# Fitting a helical minibinder to an ArsR-type protein

The target, an HTH arsR-type domain-containing protein from a Thermoprotei archaeon, offers a largely helical surface where tryptophans and aliphatic side chains lie among charged groups. A binder must cover the nonpolar parts without burying a charge that has no partner. Ours is a 79-residue minibinder with three helices.

Target sequence: MEMLEWSLLTRPCFWKIIRVLVRENEVNISHLLHATGLNYTVLRKCLRDMENAGIVKVYRIARLRVVVLNWRHYTIPALYDLVKAIDGRLKVSESGSEGEEGSLFRQV

Starting binder: DREVLTFIIEFVEPFQRQFRRQQPRPYRRAERLFRELLEALERLRDDPGLSPAERRALGRRAERLFNQIKAEIARLAAQ

Predicted starting complex, target first:
């Protein structure tokens, strides 16, 4: 049973990593450090816990460690949609005239 | 952290609204559990008067409610 644990949801590192992965899909550890602003110890620990929960996968490709979302985990679609909505809402709020809402309501 | 609490609240809110809309009696308990979780989280985020002991108690309550929600969703899926 790969259940999303309360202890992950309450950590800022979890949400910072999720936001980068939703935005960029596949990143190495070095990029993730820069994009999240986490220190290495915090990042490594958080990723290990996320991998153990089945939220992410970590691969080695040559000397690089690459992190992706694990789309087989049932919560990933919900987390993805949440992050997209929050990040999109911030951009829509800033511009105020983004046409996405009109398109959506026209039923595609 | 206030930002983290906002993310959790916004993650949970759509589920609470969904169960509220589906108001046959089988979904009433799930809706209440989500609502109580949201209330605890909103107090944690927004109430500056909470003592450290009160914050810990609300945090434990939120955790218990989340686990009860997971169990209730599993029970409903088995029907």
């Amino acid at each position: 049973m790969e259940m999303l644990e309360w202890s992950l949801l309450t950590r800022p590192c979890f949400w910072k990593i999720i936001r980068v992965l939703v935005r960029e899909n596949e990143v190495n550890i070095s990029h993730l450090l820069h994009a999240t602003g986490l220190n290495y110890t915090v990042l490594r620990k958080c990723l290990r816990d996320m991998e153990n929960a089945g939220i992410v996968k970590v691969y080695r490709i040559a000397r690089l460690r690459v992190v992706v979302l694990n789309w087989r985990h049932y919560t990933i679609p919900a987390l993805y949609d949440l992050v997209k909505a929050i990040d999109g809402r911030l951009k829509v709020s800033e511009s105020g005239s983004e046409g996405e809402e009109g398109s959506l309501f026209r039923q595609v | 952290d206030r930002e983290v609490l906002t993310f959790i609240i916004e993650f949970v809110e759509p589920f609470q609204r969904q169960f509220r809309r589906q108001q046959p009696r089988p979904y009433r308990r799930a809706e209440r559990l989500f609502r109580e979780l949201l209330e605890a989280l909103e107090r944690l985020r927004d109430d500056p008067g909470l003592s450290p002991a009160e914050r810990r108690a609300l945090g434990r309550r939120a955790e218990r409610l989340f686990n009860q929600i997971k169990a209730e969703i599993a029970r409903l899926a088995a029907q």

At the outset, binder helix 1 lies against target L9, T10, W15 and L82, while helices 2 and 3 gather around target W6. All structures here are computed predictions, and the outcomes come from scoring their interfaces rather than from experiment. Each variant is compared with the baseline, the best design up to that point.

## I8K/E10D/E63L

Predicted affinity is lower for I8K/E10D/E63L, and no reliable pose emerges. In the baseline, binder I8 packs against target W6, L9 and T10, binder E10 forms a salt bridge with target R89, and binder E63 rests on W6. Putting lysine in that nonpolar patch is a plausible cost, though the substitutions cannot be separated.

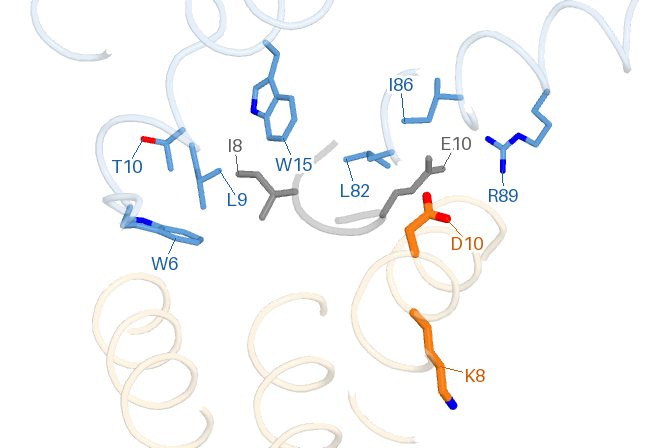
I8K and E10D overlaid on the baseline pose near target W6, L9, T10 and R89, with old side chains gray, new ones orange and target residues blue. These views use one predicted model apiece and draw its polar contacts as dashes; the text follows the consensus of the predictions, so the two can differ.

## D1E/E10I/L37D

D1E/E10I/L37D is inferior by the score, with its placement uncertain. Binder D1 only grazes target P12, as binder L37 does target W6. Isoleucine cannot keep the salt bridge to target R89, and aspartate in helix 2 may bring charge into nonpolar surroundings.

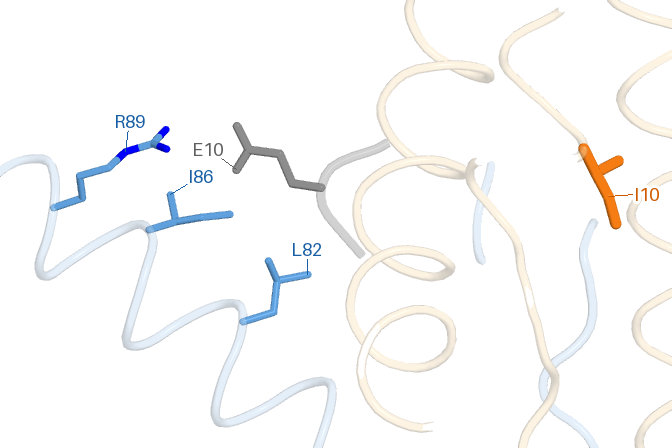
E10I overlaid on the baseline pose beside target L82, I86 and R89.

## I8A/E10A/L37A

With I8A/E10A/L37A, predicted affinity falls and the binder finds no dependable pose. Alanine suits a helix, but it is probably too short to replace I8 against target W6, L9 and T10, and it offers target R89 no charge.

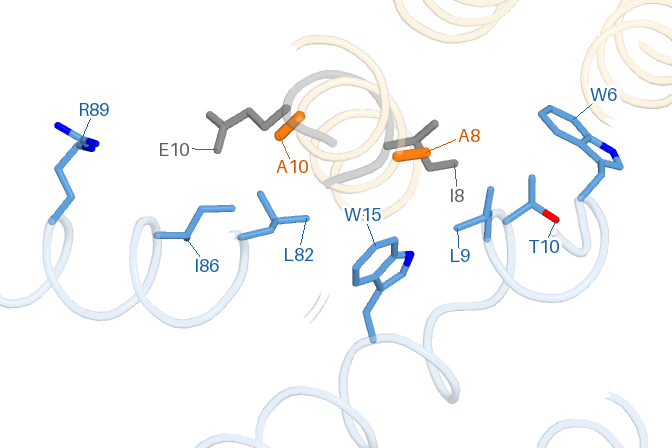
I8A and E10A with target W6, L9, T10 and R89.

## F7L/E63D/F66L

F7L/E63D/F66L scores as inferior, and its docking is unresolved. Binder F7 normally lies on target W15, R19 and I86, while E63 and F66 in helix 3 meet target W6, with F66 also reaching L9. All three side chains shrink, which may leave too little surface against the tryptophans.

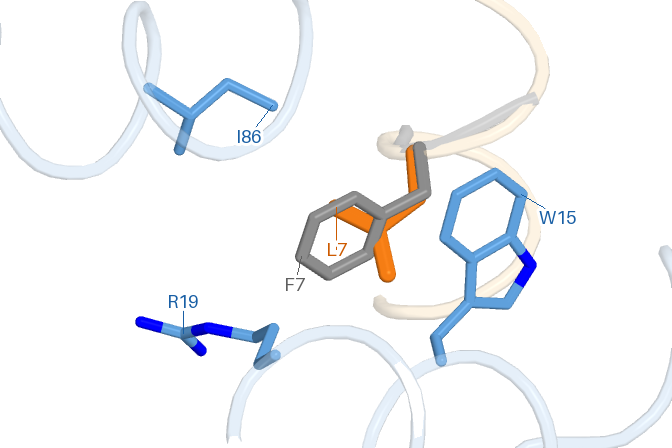
F7L overlaid on the baseline pose beside target W15, R19 and I86.

## F7W/I8V/A62R

For F7W/I8V/A62R, predicted affinity is lower, without a trustworthy pose. Binder A62 in helix 3 sits against target W6, where arginine may not fit. The larger ring at 7 and shorter branch at 8 could also disturb how helix 1 seats.

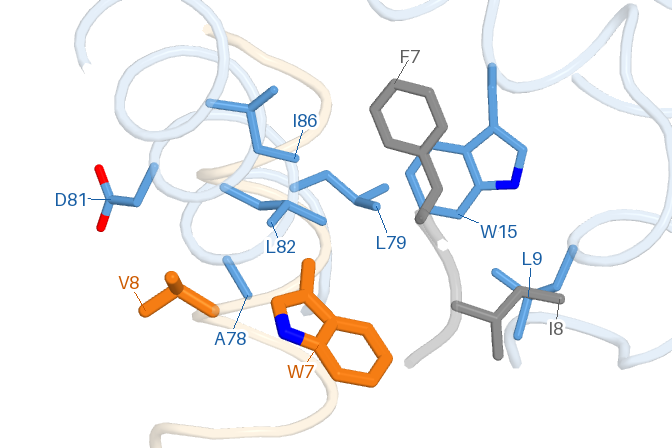
F7W and I8V overlaid on the baseline pose near target L9, W15, L82 and I86.

## D1A/F7Y/E10L

D1A/F7Y/E10L is inferior by the score and yields no convincing complex. Tyrosine adds a hydroxyl to the ring facing target W15 and R19, and leucine removes the partner of target R89. The contacts cannot tell us which matters, and the starting design remains the baseline.

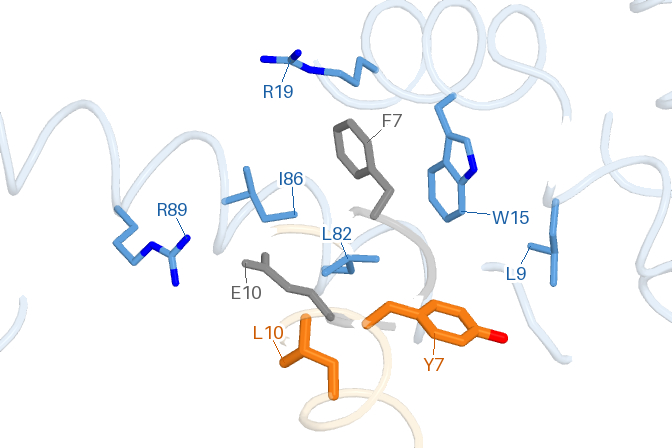
F7Y and E10L overlaid on the baseline pose near target W15, R19, L82 and R89.

## F7D/P14F/L37F

Predicted affinity is much higher with F7D/P14F/L37F. Binder D7 keeps contact with target W15 and forms a salt bridge with R19, which binder E3 gives up. Binder P14 had no consistent contact, whereas phenylalanine there covers target A78, D81, L82 and A85; removing proline probably also regularizes helix 1. Binder F37 packs on target W6, which leucine only brushed.

Elsewhere, binder I8 and F11 gain target W15, and binder F15 gains target Y74. Each substitution makes chemical sense, but the credit belongs to the set, which becomes the baseline.

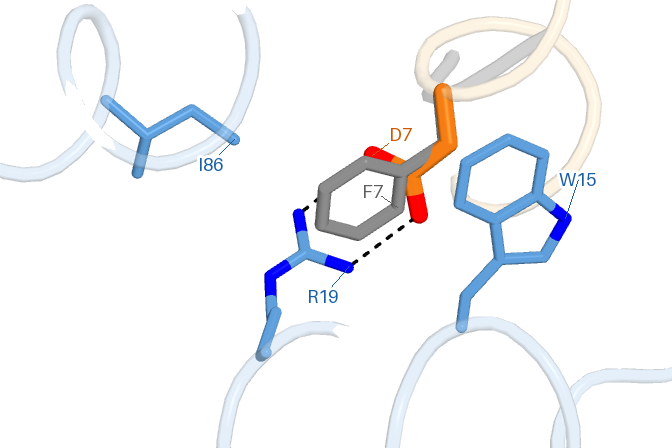
F7D with target W15, R19 and I86.

## D7I/F11E/F14Y

D7I/F11E/F14Y is far inferior by the score, and the pose becomes unreliable. Isoleucine forfeits the salt bridge to target R19, and binder position 14 gains a hydroxyl. My main suspect is F11E, which puts a carboxylate where the binder's ring lay among target L4, W15, T75, A78 and L79.

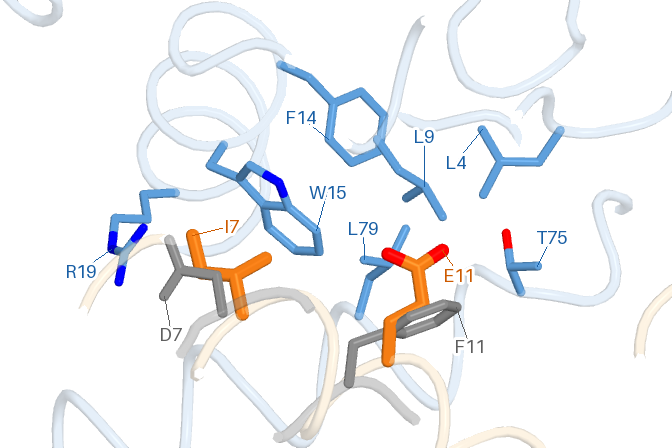
F11E and D7I overlaid on the baseline pose near target L4, W15, R19, T75 and L79.

## K70V

K70V alone lowers predicted affinity sharply and leaves no credible pose. From helix 3, binder K70 packs on target M3, hydrogen-bonds to the L4 backbone and forms a salt bridge with E5. Valine has neither the reach nor the amine, so lysine appears to anchor this target loop.

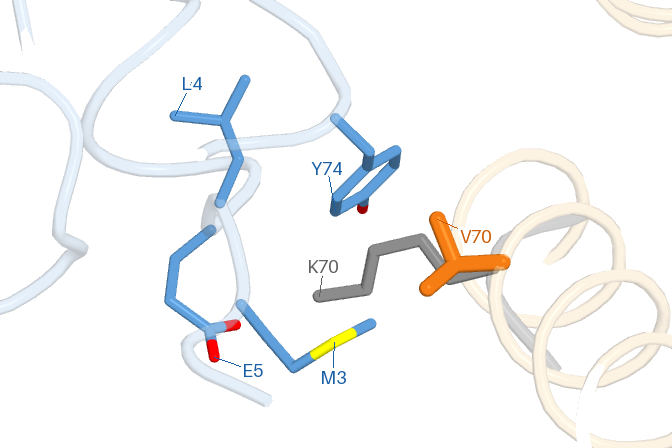
K70V overlaid on the baseline pose beside target M3, L4, E5 and Y74.

## F66W

F66W is superior by the score. Binder F66 packed on target L4, E5, W6 and L9; tryptophan keeps W6 and L9 and adds a hydrogen bond to the L4 backbone. An indole, being both an aromatic face and a donor, seems suited to this boundary between loop and helix.

Binder K70 loses its own bond to that backbone, binder I8 leaves target W6, and binder F15 leaves target T75. The net effect is still favorable, and W66 is carried forward.

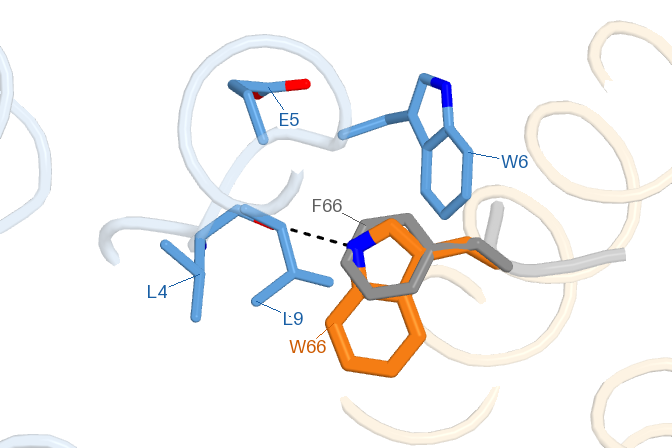
F66W with target L4, E5, W6 and L9.

## E13K/F15L/Y27N

With E13K/F15L/Y27N, predicted affinity is higher. Binder positions 13 (helix 1) and 27 (a loop) make no lasting target contact before or after. Binder L15 keeps target A78 but gives up Y74, whose backbone now hydrogen-bonds with binder Q18. Binder I8 regains target W6, and K70 regains the target L4 backbone.

Against this, binder E10 loses its bridge to target R89, and Q18 loses its packing on target A78 and its bond to D81. The smaller leucine may let helix 1 settle differently, but these exchanges do not clearly explain the gain. All three substitutions enter the baseline.

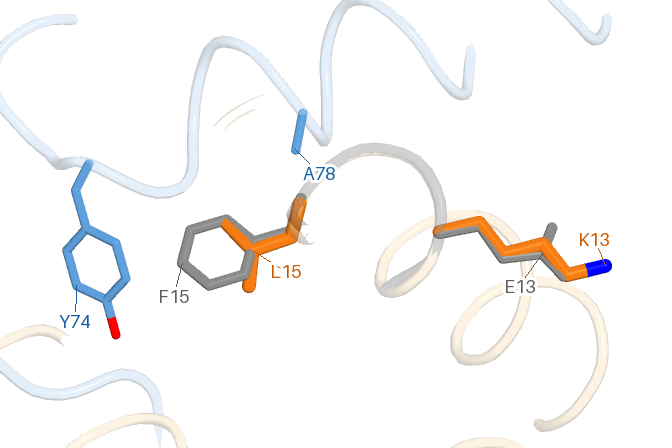
F15L and E13K with target Y74 and A78.

## F37E

On its own, F37E is inferior by the score. The binder's phenylalanine packs against target W6, while glutamate scarcely reaches it. Leucine also made only marginal contact, so a broad nonpolar ring seems the better way to cover W6 from helix 2.

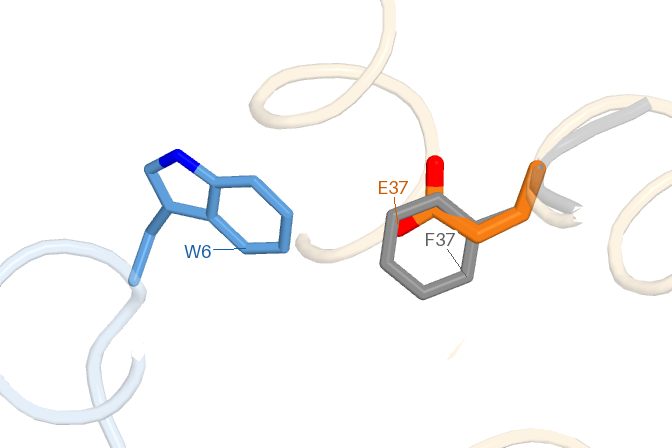
F37E beside target W6, with the baseline binder overlaid on the new pose.

## E10K/F14W/E63V

Predicted affinity is much lower for E10K/F14W/E63V, with no well-defined pose. Binder E10, now resting on target L82, reverses charge near target R89. Tryptophan may be too large for binder F14's place on target A78, D81, L82 and A85, and valine shortens binder position 63 beside target W6. Any of these could contribute.

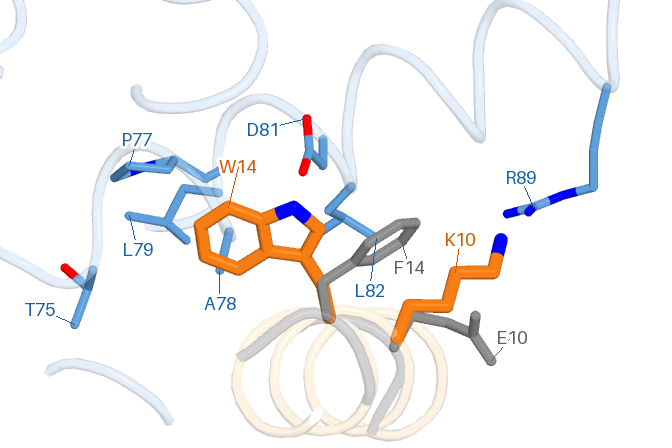
F14W and E10K overlaid on the baseline pose near target A78, D81, L82 and R89.

## E63I/N67D/I73V

E63I/N67D/I73V, all in helix 3, is far inferior by the score, and the binder shifts. Position 63 leaves target W6 and barely meets I86, position 67 loses its faint contact with target E5, and position 73 moves from target Y74 to W6 and T10. Binder V4 loses target W15, A62 loses target W6, and K70 loses the target L4 backbone.

Repulsion between binder D67 and target E5 is one possible cause. The new valine contacts reflect a displaced binder and do not imply a better local fit.

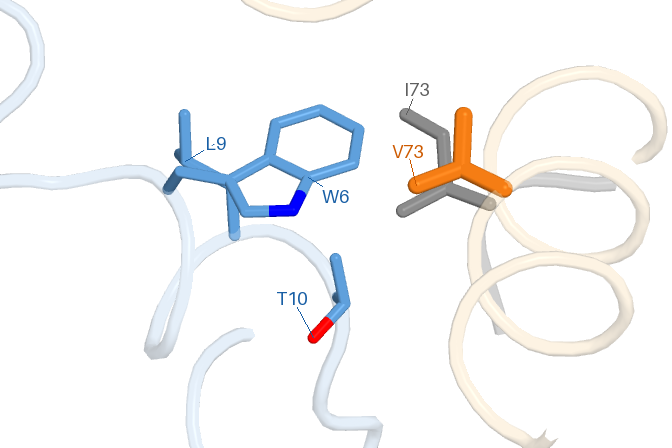
I73V with target W6, L9 and T10, the baseline binder overlaid on the new pose.

## W66F

The reversion W66F gives lower predicted affinity. Phenylalanine packs on target L4, W6 and L9 but cannot hydrogen-bond to the L4 backbone. Tryptophan is thus preferred in two backgrounds, which supports a role for its donor, although its larger surface may also help.

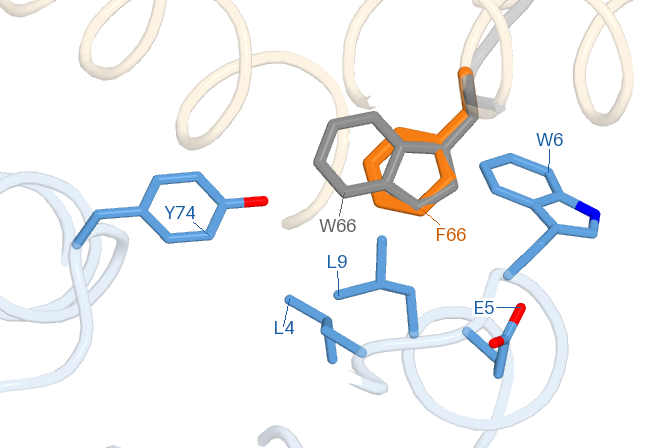
W66F with target L4, E5, W6, L9 and Y74.

## F14Y/G59M/I73W

By the score, F14Y/G59M/I73W is inferior. Binder Y14 keeps target A78, D81, L82 and A85, binder W73 keeps target Y74, and M59 in helix 3 packs on target W6, which glycine hardly touched. These contacts do not explain the decline. They do show that tyrosine at 14 is compatible with a bound pose, pointing to D7I or F11E in the earlier loss of one.

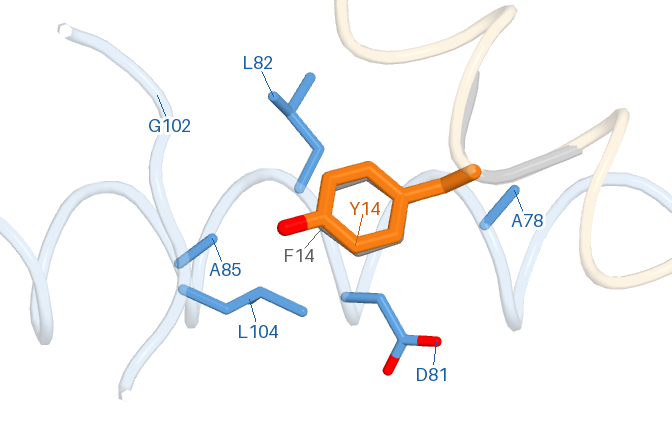
F14Y with target A78, D81, L82 and A85.

## What this target wants

The best design carries F7D/E13K/P14F/F15L/Y27N/L37F/F66W. Its interface is confidently modelled, and its predicted affinity is much higher than that of the starting binder.

Final binder: DREVLTDIIEFVKFLQRQFRRQQPRPNRRAERLFREFLEALERLRDDPGLSPAERRALGRRAERLWNQIKAEIARLAAQ

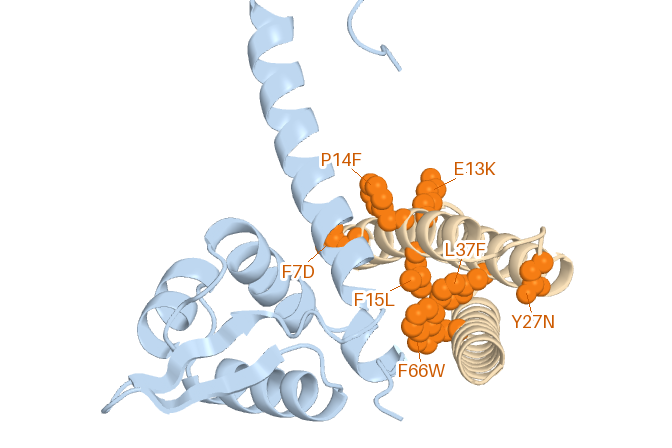
The final complex, with the target pale blue, the binder pale orange and side chains that differ from the start shown as orange spheres.

The predictions favor a nonpolar face on binder helix 1: V4, I8 and F11 around target W15 and its neighbors, with F14 and L15 on the target helix bearing A78. At its edges, binder D7 pairs with target R19, and binder Q18 bonds to the backbone of target Y74 and A78. These preferences rest on contacts and grouped substitutions, so they are individually less certain.

Single substitutions give firmer support at three binder positions. The predictions favor an aromatic ring at 37 against target W6, tryptophan at 66 to combine packing with a bond to the target L4 backbone, and a long, positively charged side chain at 70 for target M3, L4 and E5. Binder L41, A62 and E63 complete the enclosure of W6, while I73 covers target Y74.

They argue against shortening K70, returning W66 to phenylalanine or placing an acid at 37, and more tentatively against charge at 8 or 11 and proline at 14. Extra bulk at the interface does not by itself raise predicted affinity.